# Designing a nanobody against a bacterial acyl carrier protein

Target, a bacterial acyl carrier protein: MTPNAQILHNKINEVLEESGRERVAELTPLARLKQDLDLDSLDLAVLTVKIEAATGIDIFADGLVETVGEILAKMQR

Starting nanobody: QVQLQESGGGLVQAGGSLRLSCAASGSISGLLVIGWYRQAPGKQRELVAHSILSRFIDYADSVKGRFTISRDNAKNTVYLQMNSLKPEDTAVYYCNALERLGGGGISLYWGQGTQVTVSS

In silico complex, binder last:
Amino acid sequence: MTPNAQILHNKINEVLEESGRERVAELTPLARLKQDLDLDSLDLAVLTVKIEAATGIDIFADGLVETVGEILAKMQR
Amino acid sequence: QVQLQESGGGLVQAGGSLRLSCAASGSISGLLVIGWYRQAPGKQRELVAHSILSRFIDYADSVKGRFTISRDNAKNTVYLQMNSLKPEDTAVYYCNALERLGGGGISLYWGQGTQVTVSS
């Protein structure tokens, strides 16, 4: 796992735990945020705040993303 | 802290329209998310519409094309225009908002809800 992938995994699990949902043990780049991880638009807004706080990167700068892989691509500099 | 107050609910015949309002006690222009959930008797609360980062709007599939969310930043108010109402839209409608706090924190707010009843 890359450092950014570890950060993303941790932040997704923070979002899930804060809403009383179970952690996800593994993420794949093909996982869909809404359909596979059950993250609604509120969850995604919380996630972008957490990612920006940790990395300085606004993953929604160019629009909404649908998959874990799309987030990882935004996190690369 | 932001306090949210819903209004505009009521009884309406199927095919009719209602506009819900959510008045905020403070500025809404800096909110990351503001929008609407609903809960019917015996069901879990579900997303209706979110306005995200003032750039994106997300609607539940069941309301697309019928409901429209909008903001009036000058009045610190968010609206839900509901057209072509169906009995299945009967629920308590809740306003919610997400505020970004300094230091990477967040705060989530909910209103008390307003009842919408759609008769056949």
């Amino acid at each position: 796992m890359t450092p950014n992938a570890q950060i993303l995994h941790n932040k997704i699990n923070e979002v899930l735990e804060e809403s009383g949902r179970e952690r996800v043990a593994e993420l794949t780049p093909l996982a869909r945020l809404k359909q596979d991880l059950d993250l609604d638009s509120l969850d995604l807004a919380v996630l972008t705040v957490k990612i920006e706080a940790a990395t300085g990167i606004d993953i929604f700068a160019d629009g909404l993303v649908e998959t874990v892989g799309e987030i990882l691509a935004k996190m690369q500099r | 802290q932001v306090q949210l107050q819903e209004s505009g609910g009521g009884l309406v015949q199927a095919g009719g329209s209602l506009r819900l309002s959510c008045a905020a006690s403070g500025s809404i222009s800096g909110l990351l998310v503001i929008g609407w959930y609903r809960q019917a008797p015996g069901k879990q609360r579900e997303l209706v519409a979110h306005s995200i980062l003032s750039r994106f709007i997300d609607y539940a599939d069941s309301v697309k094309g019928r409901f429209t969310i909008s903001r009036d930043n000058a009045k610190n108010t968010v609206y839900l225009q509901m057209n072509s109402l169906k009995p299945e839209d009967t629920a308590v409608y809740y306003c919610n908002a997400l505020e970004r706090l300094g230091g990477g924190g967040i705060s989530l707010y909910w209103g008390q809800g307003t009842q919408v009843t759609v008769s056949s």

The target site includes a helical stretch from Ser41 to Ala53, with hydrophobic Leu42, Ala45, Val46 and Val49 and charged Lys50 and Glu52. Lys34 lies nearby, along with loop residues Asp40, Asp58, Phe60, Gly63 and Leu64. Numbering is sequential along each chain, without an antibody scheme.

Every structure and outcome here is computed, and nothing has been measured. Each mutant is built from and compared with the best design so far, initially the starting nanobody, which has no reliably predicted binding position.

## The CDR2 and CDR3 loops

The first mutant changes Phe56 to Tyr in CDR2, plus Glu99 to Arg and Ile106 to Arg in CDR3, and ranks lower. It adds considerable positive charge, but neither version docks convincingly, so contacts cannot explain the drop.

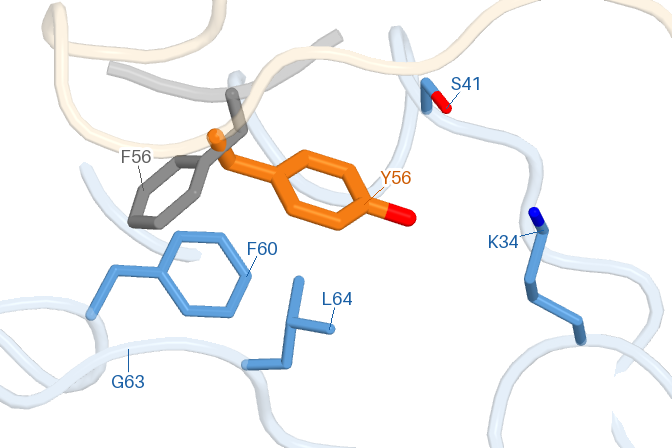
Phe56 to Tyr near target Lys34, Ser41, Phe60, Gly63 and Leu64, with the old side chain gray, the new one orange and the target blue. These views use one predicted model apiece and draw its polar contacts as dashes; the text follows the consensus of the predictions, so the two can differ.

Changing Leu98 to Asp in CDR3 also ranks lower. A hydrophobic side chain gives way to a charge that is costly to bury, though without a dependable pose this is only a possible reason.

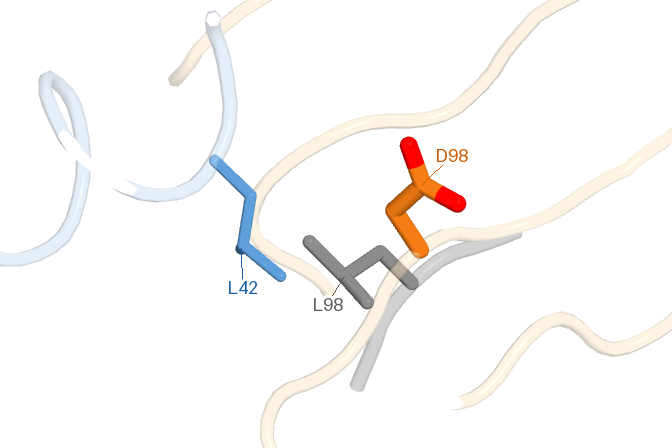
Leu98 to Asp near target Leu42, with the old binder laid onto the new pose.

With Phe56 to Ala and, at the base of CDR3, Asn96 to Asp, the ranking is about the same. Removing a ring and adding an acid leaves the docking unresolved, so the starting design stays.

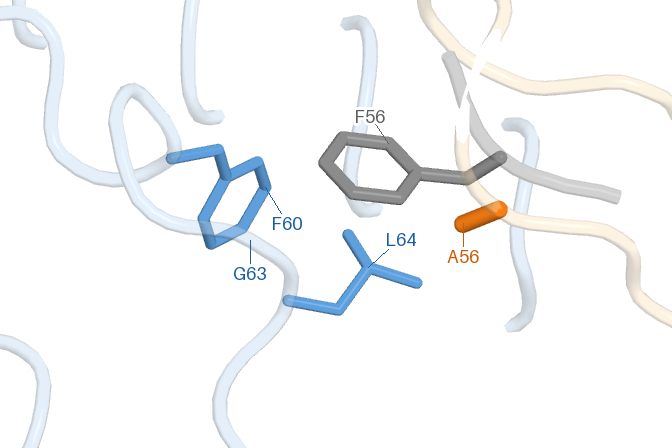
Phe56 to Ala near target Phe60, Gly63 and Leu64.

Ile106 to Thr, alone in CDR3, ranks higher and is carried forward. A credible pose now appears, with Thr106 resting against target Val49. Threonine keeps isoleucine's branching but is smaller and more polar, which may suit the edge of a hydrophobic patch.

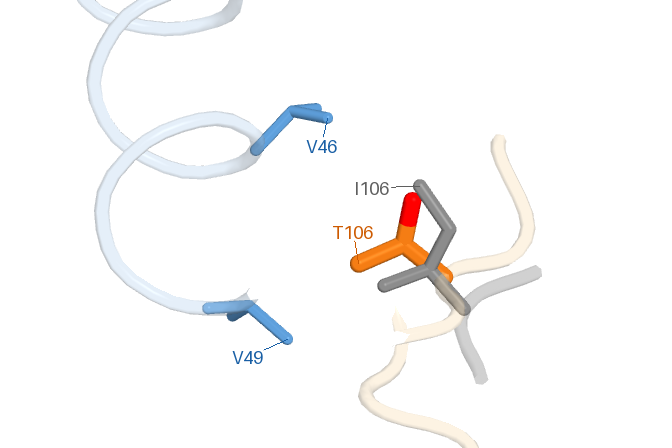
Ile106 to Thr beside target Val46 and Val49.

## The target helix and neighboring loop

Pairing Leu98 to Tyr with Gly104 to Val in CDR3 ranks far lower. Beforehand, Leu98 nestles against target Leu42, Ala45 and Val46, while Gly104 grazes Val49, Lys50 and Ala53. Afterward, the pose is unreliable. Both replacements are bulkier and could crowd the helix, but their effects cannot be separated.

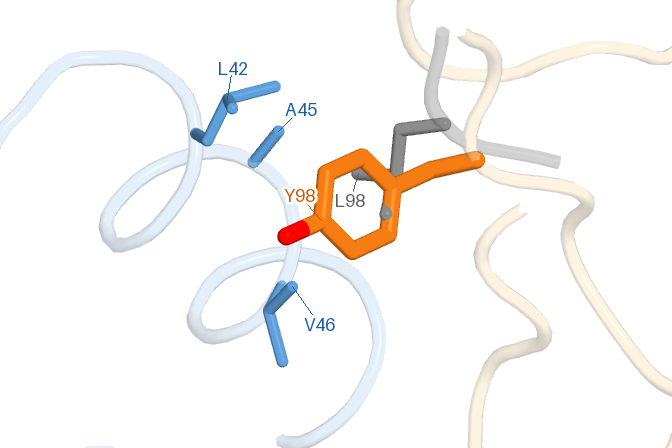
Leu98 to Tyr by target Leu42, Ala45 and Val46.

In CDR2, Ile52 to Phe with Arg55 to Tyr ranks about level and is not kept. Phe52 retains isoleucine's contact with target Phe60 and adds Ser41, Leu44 and Ala45. Tyr55 lies against Gly63 and Leu64, whereas arginine only brushed Phe60 and Ala61. However, the binder's Tyr37 and His50 lose their hydrogen bonds to target Asp40 and Ser41, respectively, perhaps canceling the extra packing.

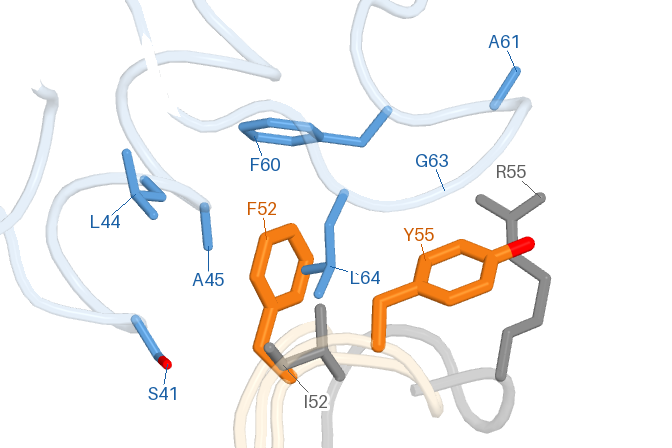
Ile52 to Phe and Arg55 to Tyr among target Ser41, Leu44, Ala45, Phe60, Gly63 and Leu64.

Turning the binder's CDR2 residue Asp58 to Asn ranks lower. The aspartate hydrogen-bonds to target Ser41, and with asparagine the docking becomes uncertain. Since the two are nearly the same size, the negative charge or hydrogen-bond acceptor pattern probably matters.

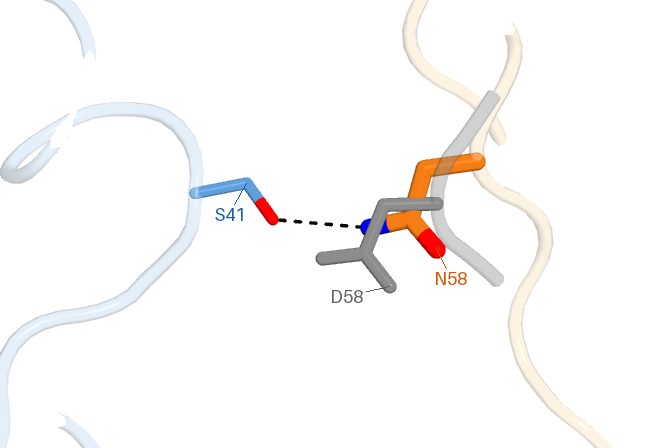
Binder Asp58 to Asn beside target Ser41.

Gly103 to Leu in CDR3 leaves the ranking essentially unchanged and is set aside. Either residue only skims target Ala53, so the added side chain apparently finds little to grip.

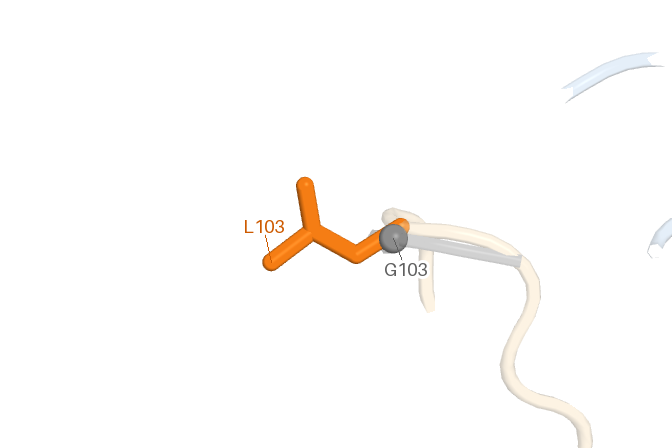
Gly103 to Leu, with no target residue close enough to draw.

The next mutant combines Arg55 to Lys, Asp58 to Glu and Arg100 to Phe, and ranks far lower, with no trustworthy pose. In the best design so far, Arg55 is peripheral and binder Asp58 bonds to target Ser41, while CDR3's Arg100 leans on Val49 and forms a salt bridge with Glu52. Phenylalanine cannot make that bridge, and glutamate may overreach Ser41, but no single substitution can be blamed.

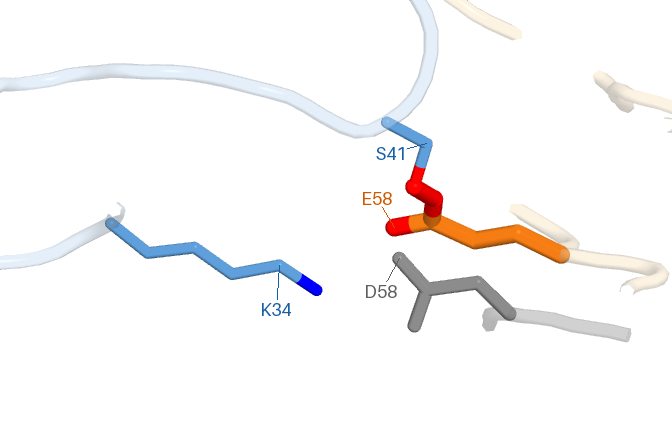
Binder Asp58 to Glu near target Lys34 and Ser41.

Ile52 to Met, Phe56 to Tyr and Gly104 to Ala together rank higher, and all are kept. Position 52 shifts from target Phe60 to Ser41. Tyr56 preserves the ring's contact with Gly63 and Leu64 and adds hydrogen bonds to the backbone of Phe60 and Gly63, plausibly through its new hydroxyl. Ala104 settles against Lys50, which glycine hardly reached, and binder Leu53 gains contact with target Thr48. The credit belongs to the set, especially as Tyr56 also appeared in the lower-ranking first mutant.

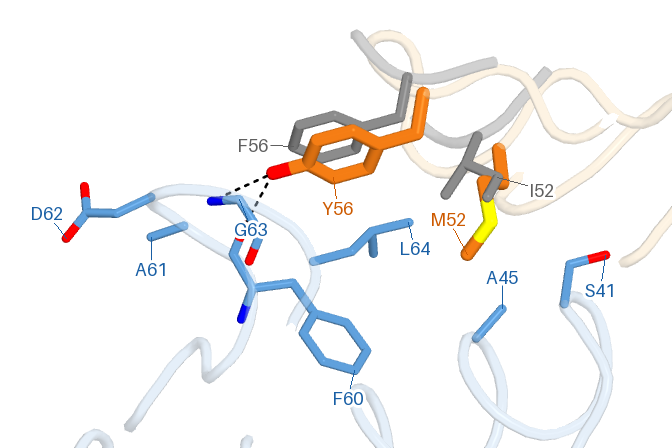
Phe56 to Tyr and Ile52 to Met near target Ser41, Ala45, Phe60, Gly63 and Leu64.

## Around target Val49 and Ala53

Introducing charges into CDR3, Gly103 to Arg and Thr106 to Glu, ranks far lower. Gly103 had lightly touched target Val49 and Ala53, and Thr106 had rested on Val49; now the binder cannot be placed reliably. Glutamate is a poor partner for valine, a likely problem, though the arginine may contribute.

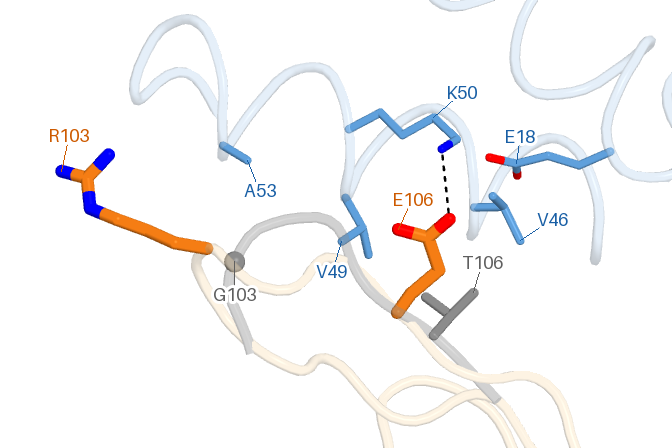
Thr106 to Glu and Gly103 to Arg near target Val46, Val49, Lys50 and Ala53.

A mutant carrying Met52 to His, Arg55 to Lys and Ala104 to Val ranks lower. His52 gives up target Ser41 and just reaches Ala45. Arg55 had formed a salt bridge with the target's Asp58 and a hydrogen bond to the Phe60 backbone, and the shorter lysine keeps neither. Val104 trades Lys50 for glancing contact with Val49 and Ala53. Tyr56 also loses its bond to Phe60, so the loosening is spread across both loops.

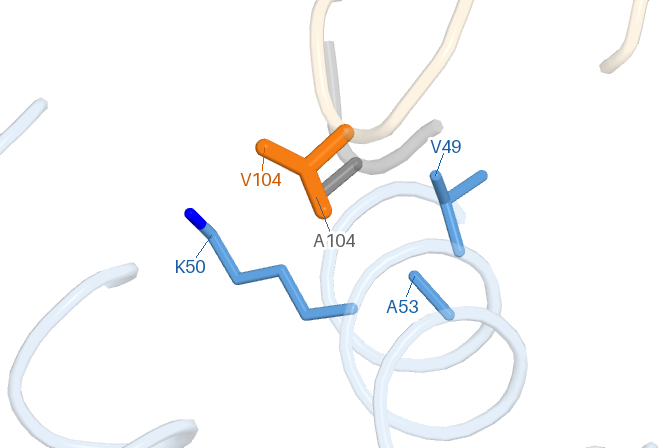
Ala104 to Val by target Val49, Lys50 and Ala53.

Leu53 to Gly in CDR2 with Leu108 to Ile in CDR3 ranks higher and becomes the best design so far. Locally, both lose contact: Gly53 abandons target Thr48 and Phe60, and Ile108 meets Leu42 more lightly. Elsewhere, binder Leu47 and His50 close in on Ser41 and Arg55 on Ala61, while Leu32, Val33 and Met52 each lose a partner. Glycine may let CDR2 reseat, but the contacts do not clearly explain the gain.

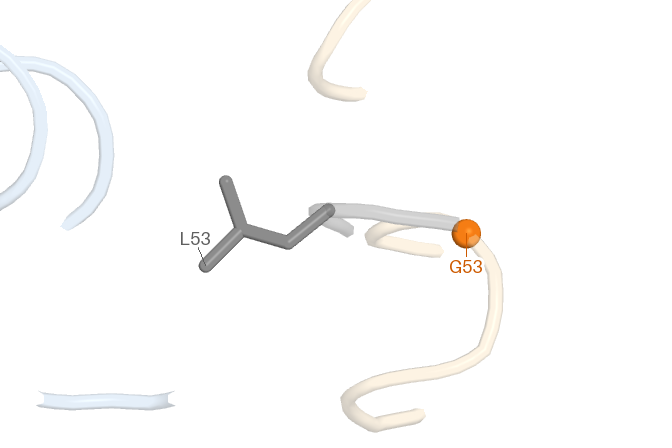
Leu53 to Gly, with the old binder laid onto the new pose and no target residue close enough to draw.

Gly103 to Leu combined with Gly105 to Ser ranks far lower. Leu103 now sits against target Ala53, but Ser105 loses glycine's faint contact with Val49. Packing also disappears between binder Arg100 and target Glu52, Tyr56 and Phe60, and binder Asp58 and Leu64. Leu103 alone was neutral in an earlier background, so suspicion falls on Ser105 or on stiffening CDR3 at both glycines.

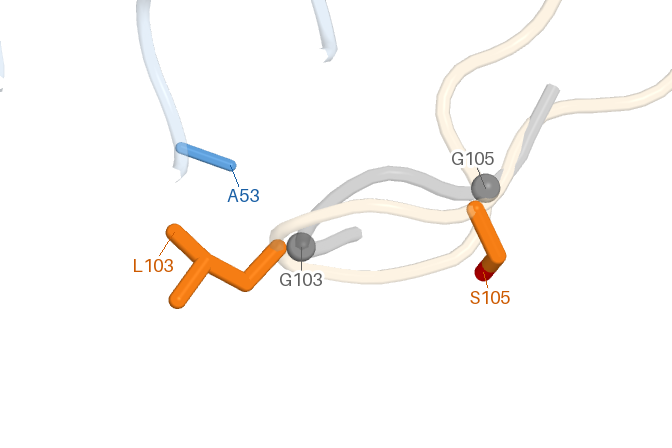
Gly103 to Leu and Gly105 to Ser near target Ala53.

## Around target Ser41 and Leu42

Trimming CDR1 with Val33 to Ala and Ile34 to Val ranks higher, and both substitutions stay. Position 33 grazes target Ala45 either way, and position 34 makes no consistent contact, so the effect is probably indirect. Framework Tyr37 now presses against target Asp40, Arg55 forms a backbone-to-backbone hydrogen bond with Gly63, and Tyr56 bonds to the Ser41 backbone. These gains seem to outweigh losing His50's hydrogen bond to Ser41, Arg55's contact with Ala61 and Tyr56's with Phe60.

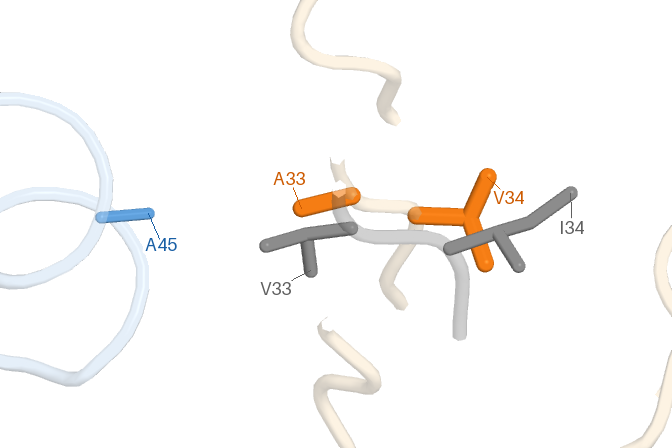
Val33 to Ala and Ile34 to Val near target Ala45.

Reverting Ala33 to Val while changing CDR2's His50 to Ser ranks lower. Position 33 remains marginal, but where histidine covered target Ser41 and Leu42, serine scarcely reaches Ser41. Tyr37 also stops packing against Asp40, although Ala104 regains Lys50. A gap left by the ring is a plausible cause, with the reversion possibly contributing.

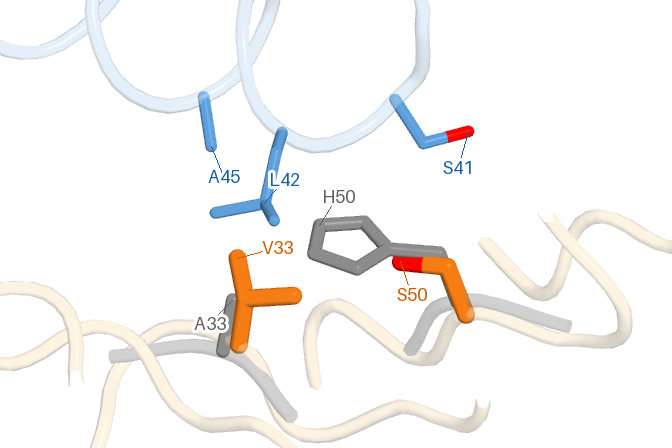
His50 to Ser and Ala33 to Val by target Ser41, Leu42 and Ala45.

Tyr56 to His with Gly103 to Ser ranks far lower. Ser103 skims target Val49 and Ala53 just as glycine did. His56, however, leaves Ser41 and Leu64 for Phe60 and Gly63, moving its hydrogen bond from the Ser41 backbone to that of Phe60. Arg55 loses its Phe60 contact and Gly63 bond, and binder Asp58 loses Leu64. The shorter histidine seems the likelier cause, though it is not tested alone.

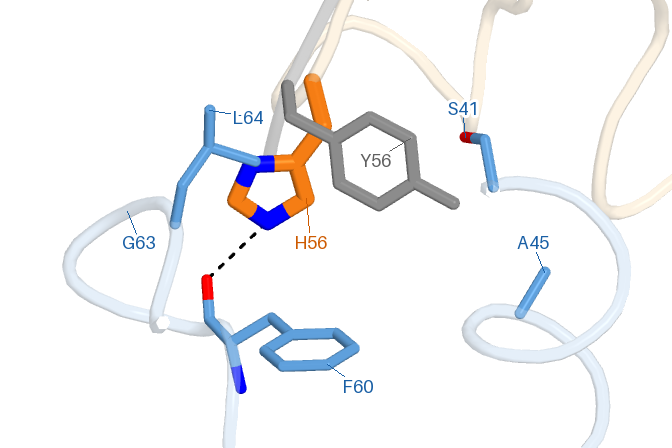
Tyr56 to His among target Ser41, Ala45, Phe60, Gly63 and Leu64.

His50 to Phe, paired with Ile108 back to Leu, ranks lower. Either residue at 108 contacts target Leu42, and Phe50 keeps Ser41 and Leu42 while adding Ala45. Yet Tyr37 loses its hydrogen bond to Asp40 and its packing with Asp40 and Leu42. The larger, nonpolar ring may displace this framework contact.

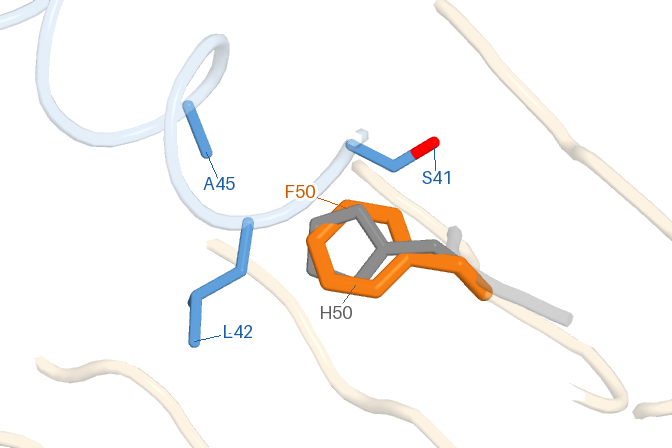
His50 to Phe by target Ser41, Leu42 and Ala45.

Restoring two original CDR2 residues, Met52 to Ile and Tyr56 to Phe, ranks far lower. Methionine lay along target Ala45 and Thr48, whereas branched isoleucine only brushes Ser41, Phe60 and Leu64. Phe56 lacks the hydroxyl, loses the Ser41 bond and shifts to Phe60 and Gly63. Arg55 again loses its hold on that loop. This supports Met52 and Tyr56 as a pair without separating their roles.

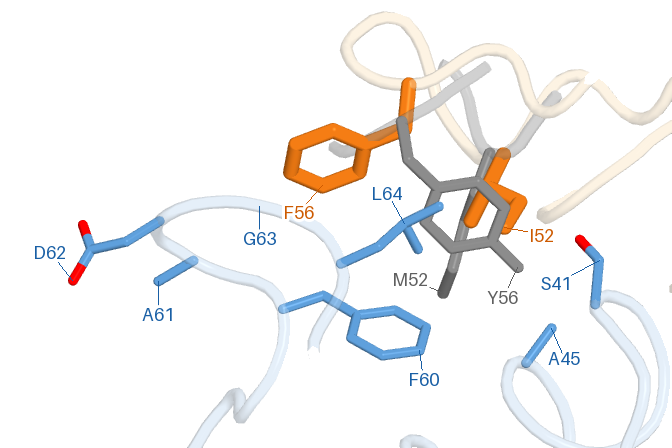
Tyr56 to Phe and Met52 to Ile near target Ser41, Ala45, Phe60, Gly63 and Leu64.

## The whole interface

The overall best design carries Ala33, Val34, Met52, Gly53, Tyr56, Ala104, Thr106 and Ile108. It ranks far higher than the start, and its predicted interface is moderately confident.

Final nanobody: QVQLQESGGGLVQAGGSLRLSCAASGSISGLLAVGWYRQAPGKQRELVAHSMGSRYIDYADSVKGRFTISRDNAKNTVYLQMNSLKPEDTAVYYCNALERLGGAGTSIYWGQGTQVTVSS

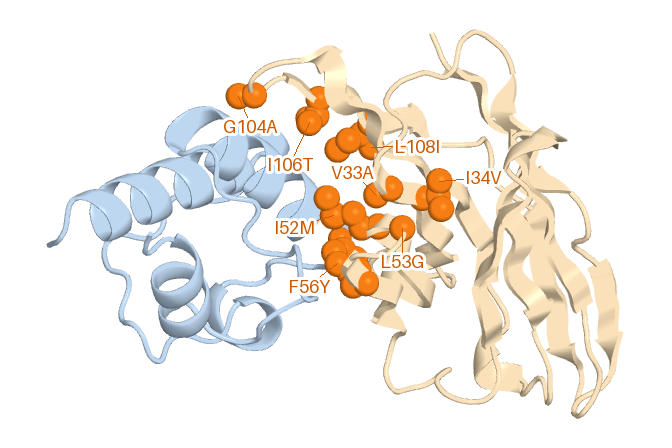
The final complex, with the target pale blue, the binder pale orange and side chains differing from the start as orange spheres.

The predictions favor a closely fitted nonpolar cover for the target helix. Binder Leu98 meets Leu42, Ala45 and Val46, flexible Met52 meets Ala45 and Thr48, and compact Thr106 meets Val49. His50, Ile108 and framework Trp110 gather around Leu42.

Around that core, the models favor polar groups with the right reach. Binder Tyr37 hydrogen-bonds to target Asp40, and Tyr56 to the Ser41 backbone. The binder's Asp58 engages Ser41 and forms a salt bridge with Lys34, while Arg55 pairs with the target's Asp58 and Arg100 with Glu52.

The predictions argue against charge at binder positions 98 and 106, valine at 104, and replacing His50, Tyr56, Asp58 or Gly105, although much of that evidence comes from combined substitutions. Extra bulk is not a dependable gain here: smaller residues at 33, 34 and 53 accompany higher rankings, while larger rings at 50, 52 and 55 come with lost hydrogen bonds elsewhere.